Client: What is the target, and how does the starting design sit on it?

Consultant: The target is the chromosomal replication initiator DnaA C-terminal domain-containing protein from Candidatus Brocadia sapporoensis, and the design is a 64-residue helical minibinder. All structures and binding outcomes here are computed, and none comes from an experiment.

Target sequence: MPLKTLVADNGVVEKVLDEVARYFEVEKSRLLQRKRRLSQRARDVYMYFLREHSGLDNERIGEVFGVSSSAVTKTALRMSEQMKTQRRFKKETDQILYSVFNRLSENSLFRDFSSHKF

Starting design: MSEKEREFLLMMRLFYRPVTRNGSGRFKDLLERFEGATDEEERQEVMLELHRLVLSYLERRLKQ

Folding the sequences together gives this model.
């Protein structure tokens, strides 16, 4: 799947952003801004999700966050190390991924479609 | 294919690599079946199974 096509059809990737922002109680526009300490955890989690699941390379991810591809690499290495060495950090991060997936799929992407609405 | 079904497909593709890396040939087969299905009822059945496979993967991650 071409990376550009995934981003162009990225309603789902945008919905992941919505759910990460909701989980951390930050505005999604502030999540993407550089040098926001209050949203740093949320930024790290969303960048991690993009790295792990979107198929985007570091240059493309950097464009989403307004940072260089090397900044994405540094964050990814830090996140990877924390996931390996800090069990609570890993569990919390994986729980967020689970919560995001459940919210996106929980009701209704297709059940509203098939059961009680037209 | 409806817009909601297309969005579901895109969501499943986000999990393709980690789910298939863990040896689930069934996930790949189900995606192919979903894309080829001409019947809405068949697509809904396949969507439910795809969803279950991703949930299983995520639950395994939480237990590790």
């Amino acid at each position: 799947m071409p990376l550009k096509t995934l981003v162009a059809d990225n309603g789902v990737v945008e919905k992941v952003l919505d759910e990460v922002a909701r989980y951390f109680e930050v505005e999604k526009s502030r999540l993407l801004q550089r040098k926001r300490r209050l949203s740093q955890r949320a930024r790290d989690v969303y960048m991690y999700f993009l790295r792990e699941h979107s198929g985007l390379d570091n240059e493309r991810i950097g464009e989403v966050f307004g940072v260089s591809s090397s900044a994405v690499t540094k964050t990814a290495l830090r996140m990877s190390e924390q996931m390996k060495t800090q069990r609570r950090f890993k569990k919390e991060t994986d729980q967020i991924l689970y919560s995001v997936f459940n919210r996106l799929s929980e009701n209704s992407l297709f059940r509203d479609f098939s059961s009680h609405k037209f | 294919m409806s817009e909601k079904e297309r969005e579901f497909l895109l969501m499943m593709r986000l999990f393709y690599r980690p789910v298939t890396r863990n040896g689930s040939g069934r996930f790949k087969d189900l995606l192919e079946r979903f894309e080829g299905a001409t019947d809405e009822e068949e697509r809904q059945e396949v969507m439910l199974e795809l969803h279950r496979l991703v949930l299983s993967y995520l639950e395994r991650r939480l237990k590790q």

The binder makes contact through its first and third helices. Its M11, M12, F15, H51, V54, L55 and L58 gather around the target's F101. Along the first helix, L10 and L14 touch the target's V12, and E7 forms a salt bridge with the target's K15. Near the end of the third, R61 pairs with the target's D94. Each variant is built on the working design, meaning the best so far, and compared with it.

Client: What does L58S do in the third helix?

Consultant: It is expected to give a weaker binder. The leucine lies against the target's Y98 and F101, whereas the serine variant has no reliable modelled placement. A small polar side chain probably cannot cover those rings. The starting design stays.

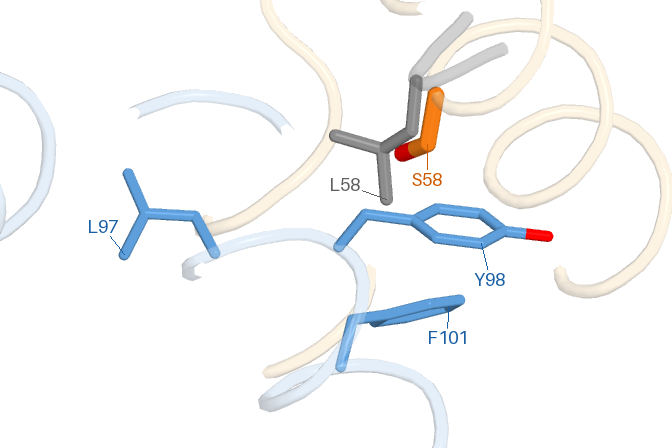
L58S near target L97, Y98 and F101, with the old side chain gray, the new one orange and target residues blue. In every panel, a dashed line is a polar contact in that particular model; the text goes by what most predictions agree on, which may be fewer bonds.

Client: And E7K, in the first helix?

Consultant: Predicted affinity decreases sharply, so E7 is kept. The glutamate pairs with the target's K15, and with lysine the binder's position becomes uncertain. The likely cause is that an attraction between opposite charges turns into repulsion.

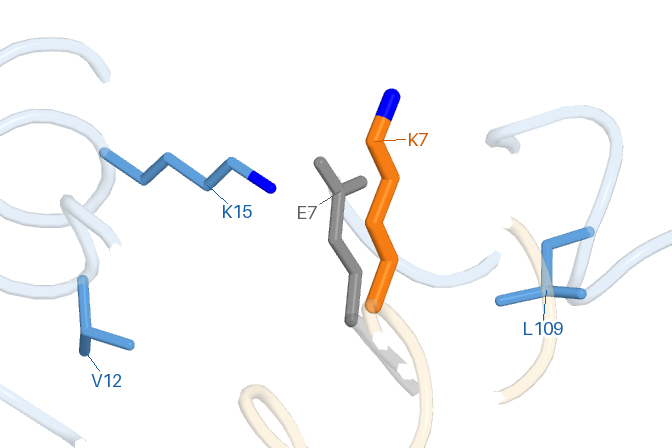
E7K with target V12, K15 and L109.

Client: What about its neighbor, with F8Y?

Consultant: This variant is predicted to bind far more tightly. The phenylalanine only grazes the target's L109, while tyrosine rests against L109, F110 and F113. The binder's Q44 also gains contact with F113. The hydroxyl may help seat the ring at the edge of this hydrophobic patch, though no hydrogen bond appears to explain it. F8Y enters the working design.

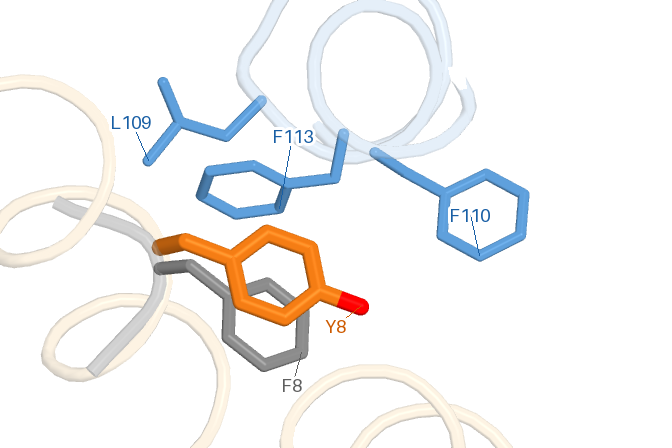
F8Y with target L109, F110 and F113.

Client: How does L58I fare?

Consultant: It is expected to be a much weaker binder and is set aside. Leucine here touches the target's F101, but the isoleucine variant cannot be placed with confidence. Isoleucine is equally large and also hydrophobic, so shape probably matters: it branches right next to the backbone.

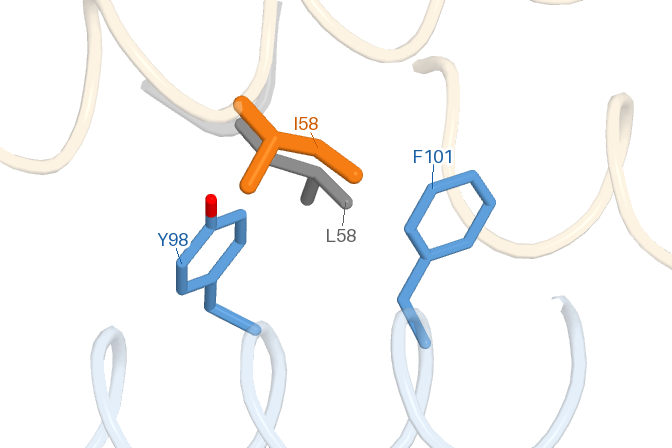
L58I with target Y98 and F101.

Client: What happens with E5K in the first helix?

Consultant: Predicted affinity decreases, and E5 stays. The glutamate only skims the target's L109, while lysine reaches F113, so an added contact does not guarantee a gain. The contacts leave the loss unexplained, although extra positive charge may suit this lysine- and arginine-rich target poorly.

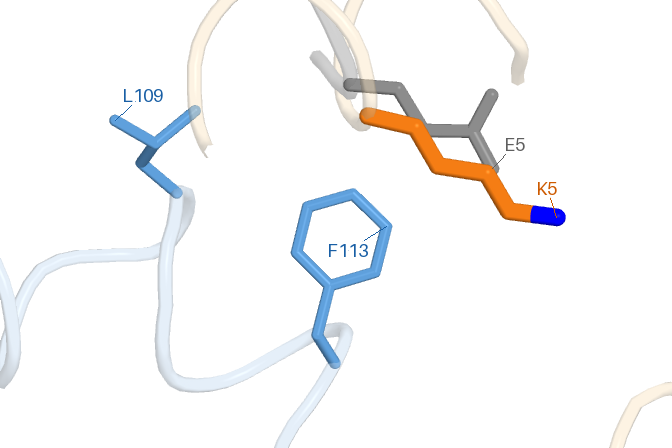
E5K with target L109 and F113.

Client: And L58V?

Consultant: The variant is predicted to bind much more weakly. Leucine's contact with the target's F101 gives way to an uncertain binding arrangement. Valine branches early like isoleucine and is shorter, which supports the inference that this spot needs leucine's reach and shape. L58 remains.

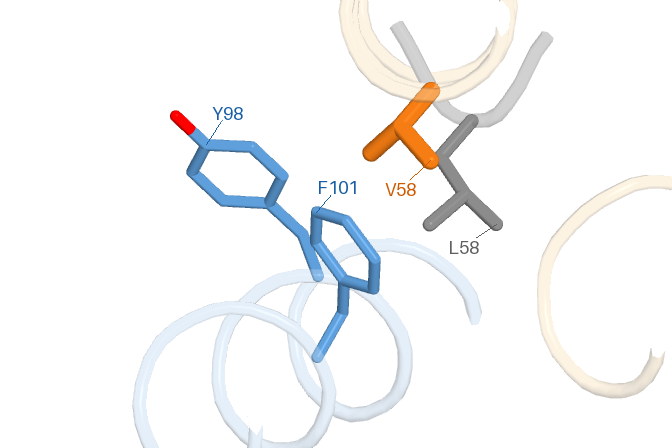
L58V with target Y98 and F101.

Client: What does Q64E do at the binder's tail?

Consultant: Predicted affinity is essentially unchanged. Both side chains merely brush the target's K90, and the new negative charge forms no salt bridge with it. The working design keeps Q64.

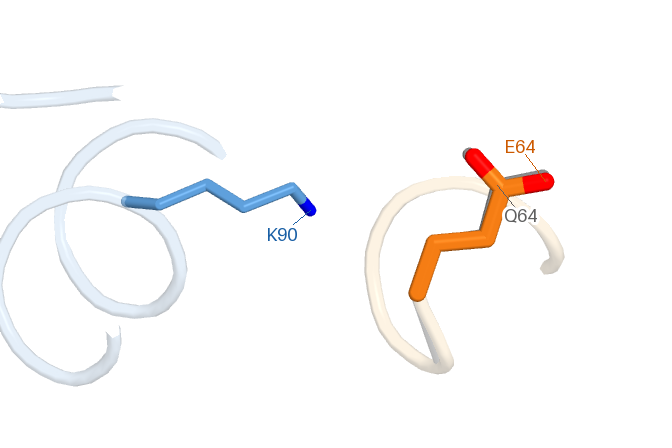
Q64E with target K90.

Client: How about L14F in the first helix?

Consultant: It is expected to make a stronger binder. Leucine touches the target's V12, V13 and S54, with a backbone hydrogen bond to H53. Phenylalanine gives up V13, keeps the rest and adds packing against V16, F49, L50 and H53. The larger ring seems to fill a mostly hydrophobic pocket more completely.

Contacts elsewhere change too. The binder's F27 and L31 meet the target's L3 and L6, its F15 trades the target's V16 for L97, and its E7 and L10 leave V12. L14F joins F8Y in the working design.

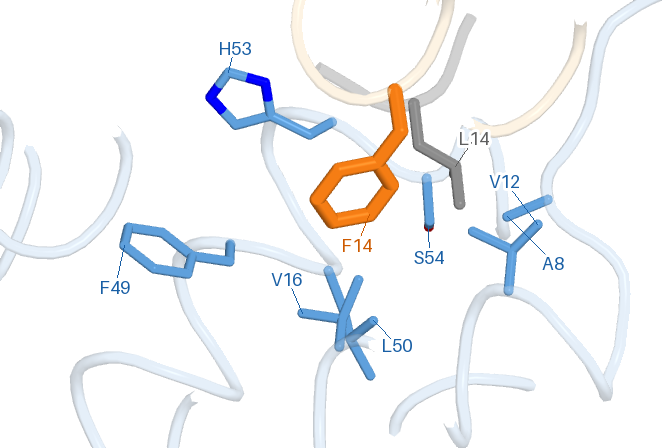
L14F with target V12, V16, F49, L50, H53 and S54.

Client: What comes of V54L in the third helix?

Consultant: Predicted affinity decreases steeply, so it is dropped. Both residues touch the target's F101, and the differences lie elsewhere. The binder's F14 loses the target's F49, R6 loses its salt bridge to D9, and L10 loses L6, while M11 and R17 gain contacts. Leucine may unsettle the neighboring helix, but these changes do not clearly explain so large a loss.

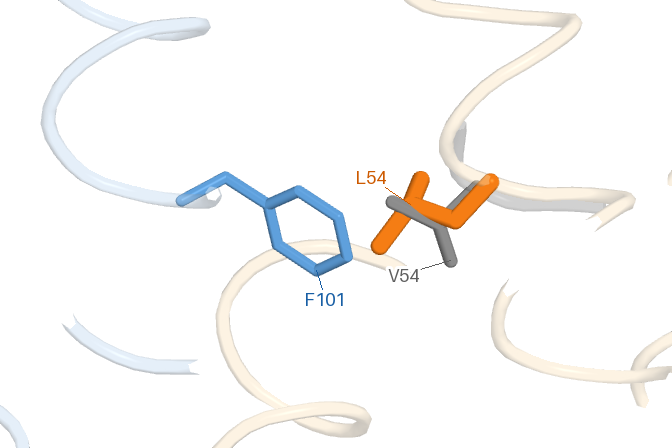
V54L with target F101.

Client: And L55I, next to it?

Consultant: The variant is predicted to bind about as tightly and is not adopted. Isoleucine keeps leucine's contact with the target's F101 but loses Y98, and the binder's L48 parts from the target's K117. Early branching appears easier to accommodate here than at position 58.

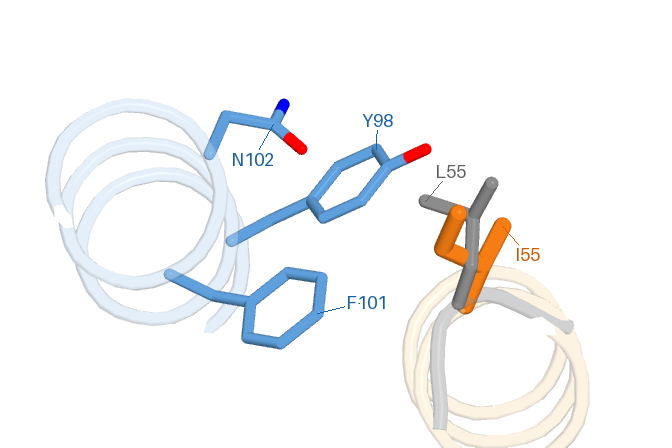
L55I with target Y98, F101 and N102.

Client: What about E5D?

Consultant: Predicted affinity hardly moves, so E5 stays. In the current working design the glutamate touches the target's F113, whereas the shorter aspartate has no lasting contact. The binder's Y8 loses the target's F110 and F113, while its L48 and H51 gain F113 and L109. Given the lysine result, charge may matter more here than reach.

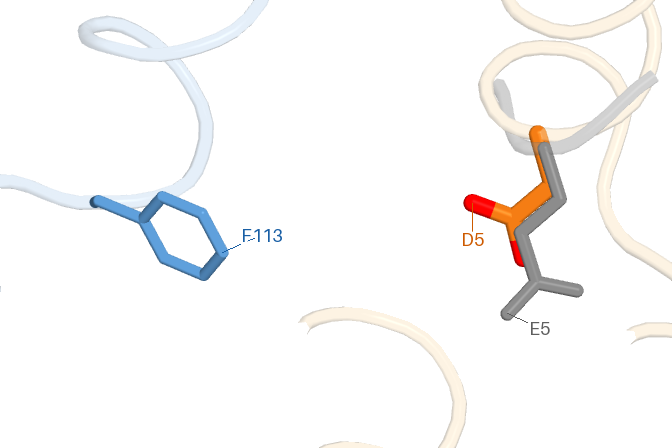
E5D with target F113.

Client: How does V54E turn out?

Consultant: It is expected to be a far weaker binder. Valine sits against the target's F101, and with glutamate no dependable complex emerges. Burying a charge beside that ring, away from water, is probably costly. V54 is retained.

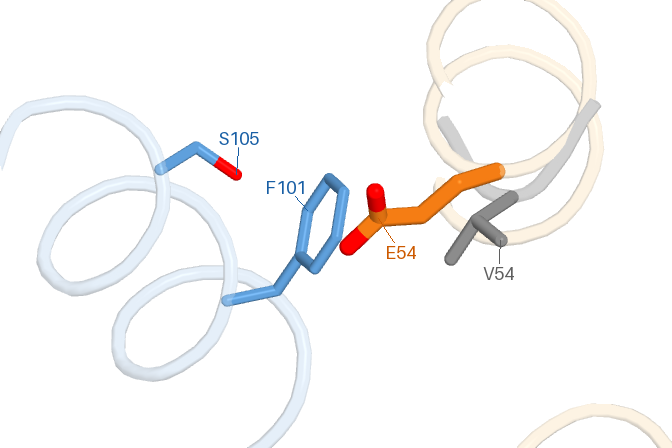
V54E laid onto the earlier design's pose, with target F101 and S105.

Client: And E45D, earlier in the third helix?

Consultant: Predicted affinity stays level, and the replacement is not kept. Glutamate makes only glancing contact with the target's K117, and aspartate has no steady partner. The binder's L48 also loses K117, which suggests that this end of the target contributes little.

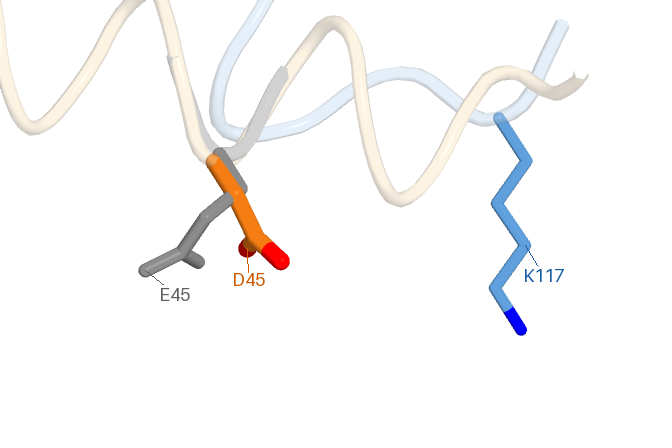
E45D with target K117.

Client: What does Q44E do beside it?

Consultant: The variant is expected to bind much as before. Glutamine rests on the target's H116, while glutamate just grazes F113, and the binder's L48 again loses K117. The added charge finds no salt bridge, and Q44 stays.

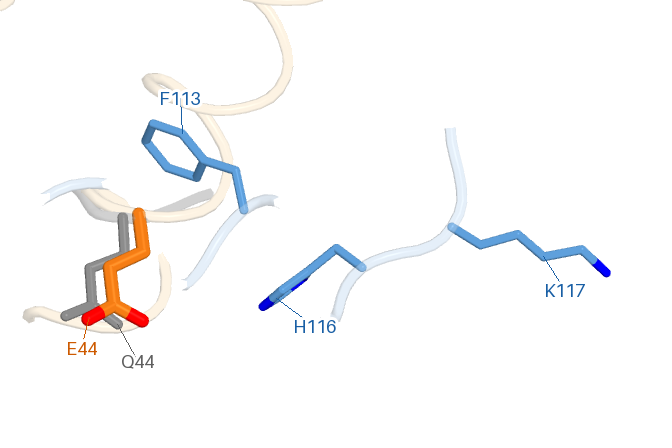
Q44E with target F113, H116 and K117.

Client: What about V54Y?

Consultant: Predicted affinity is about the same, so valine remains. Tyrosine still touches the target's F101, but the binder shifts. Its R6 and E7 lose their salt bridges to the target's D9 and K15, while its M11, F14 and R17 gain contacts with S105, A8 and L6. The new arrangement may offset those losses. Since this large ring is tolerated, size alone cannot explain the leucine result.

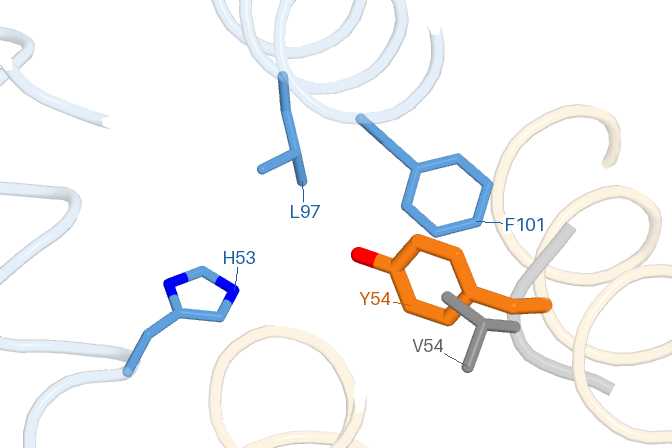
V54Y with target H53, L97 and F101.

Client: And M12Q in the first helix?

Consultant: There is no appreciable change in predicted affinity. Glutamine touches the target's F101 just as methionine does, though the binder's L48 loses K117. A neutral polar side chain of similar length seems acceptable on this side of the ring. M12 is kept.

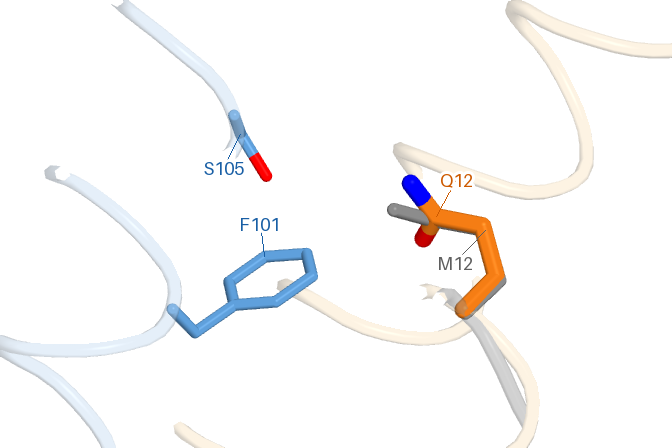
M12Q with target F101 and S105.

Client: How does M47V fare in the third helix?

Consultant: It is predicted to bind more tightly. Methionine touches the target's F113, while valine touches both L109 and F113. The binder's E5, M11 and L48 gain the target's L109, S108 and F113 respectively, although Y8 loses F113 and L48 loses K117. The compact side chain may let this target helix settle closer. M47V is carried into the working design.

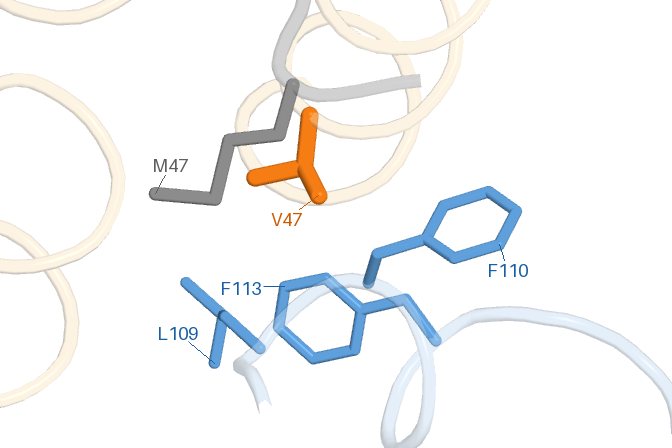
M47V with target L109, F110 and F113.

Client: What happens with S24K in the second helix?

Consultant: Predicted affinity is little changed, so S24 stays. Serine lightly brushes the target's L3, and lysine makes no persistent contact. The binder's R6 and R13 lose their links to the target's D9 and L3, apparently at little cost.

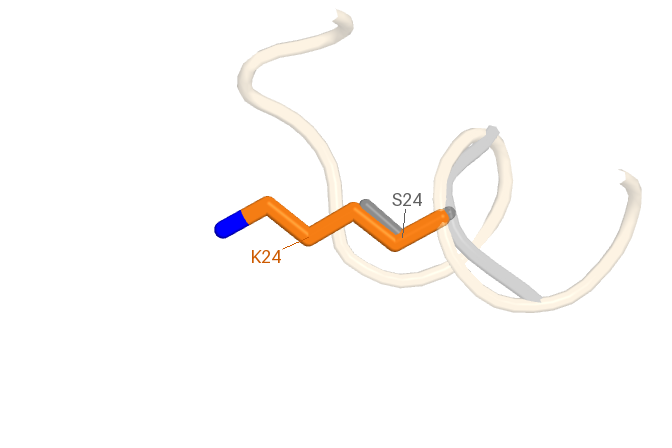
S24K, with no target residue close enough to be drawn.

Client: Which design comes out best overall?

Consultant: The one carrying F8Y+L14F+M47V. It is expected to be a far stronger binder than the start, and its interface is modelled with confidence.

Final design: MSEKEREYLLMMRFFYRPVTRNGSGRFKDLLERFEGATDEEERQEVVLELHRLVLSYLERRLKQ

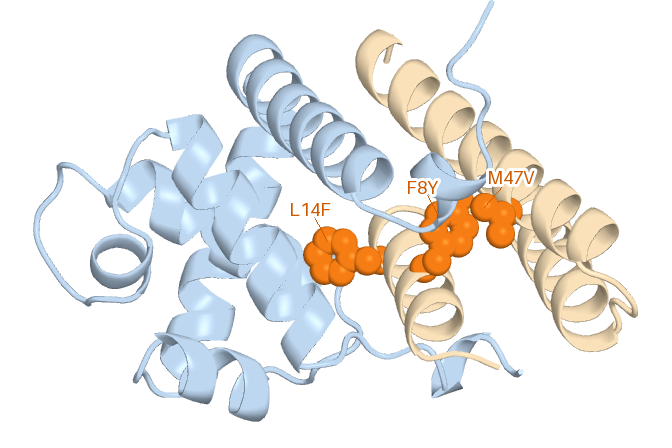
The final complex, with the target pale blue, the binder pale orange and the side chains that differ from the start as orange spheres.

Client: So what does this target want from a binder?

Consultant: The predictions favor well-fitted hydrophobic contact in three areas. Around the target's Y98 and F101, the binder's F15, H51, V54, L55 and L58 form the center, with leucine preferred at 58 and valine sufficient at 54. The pocket by the target's V12, V16, F49 and H53 favors phenylalanine at binder position 14. The patch of target L109, F110 and F113 favors tyrosine at 8, the largest predicted gain, and compact valine at 47.

At the rim, the predictions favor an acidic residue at binder position 7, facing the target's K15. The binder's R61 also pairs with the target's D94 in both the starting and final models, though no variant tests it. Binder positions 5, 12, 24, 44, 45, 55 and 64 each accept at least one replacement without a predicted gain. The choices to avoid are lysine at 5 or 7, leucine or glutamate at 54, and serine, isoleucine or valine at 58.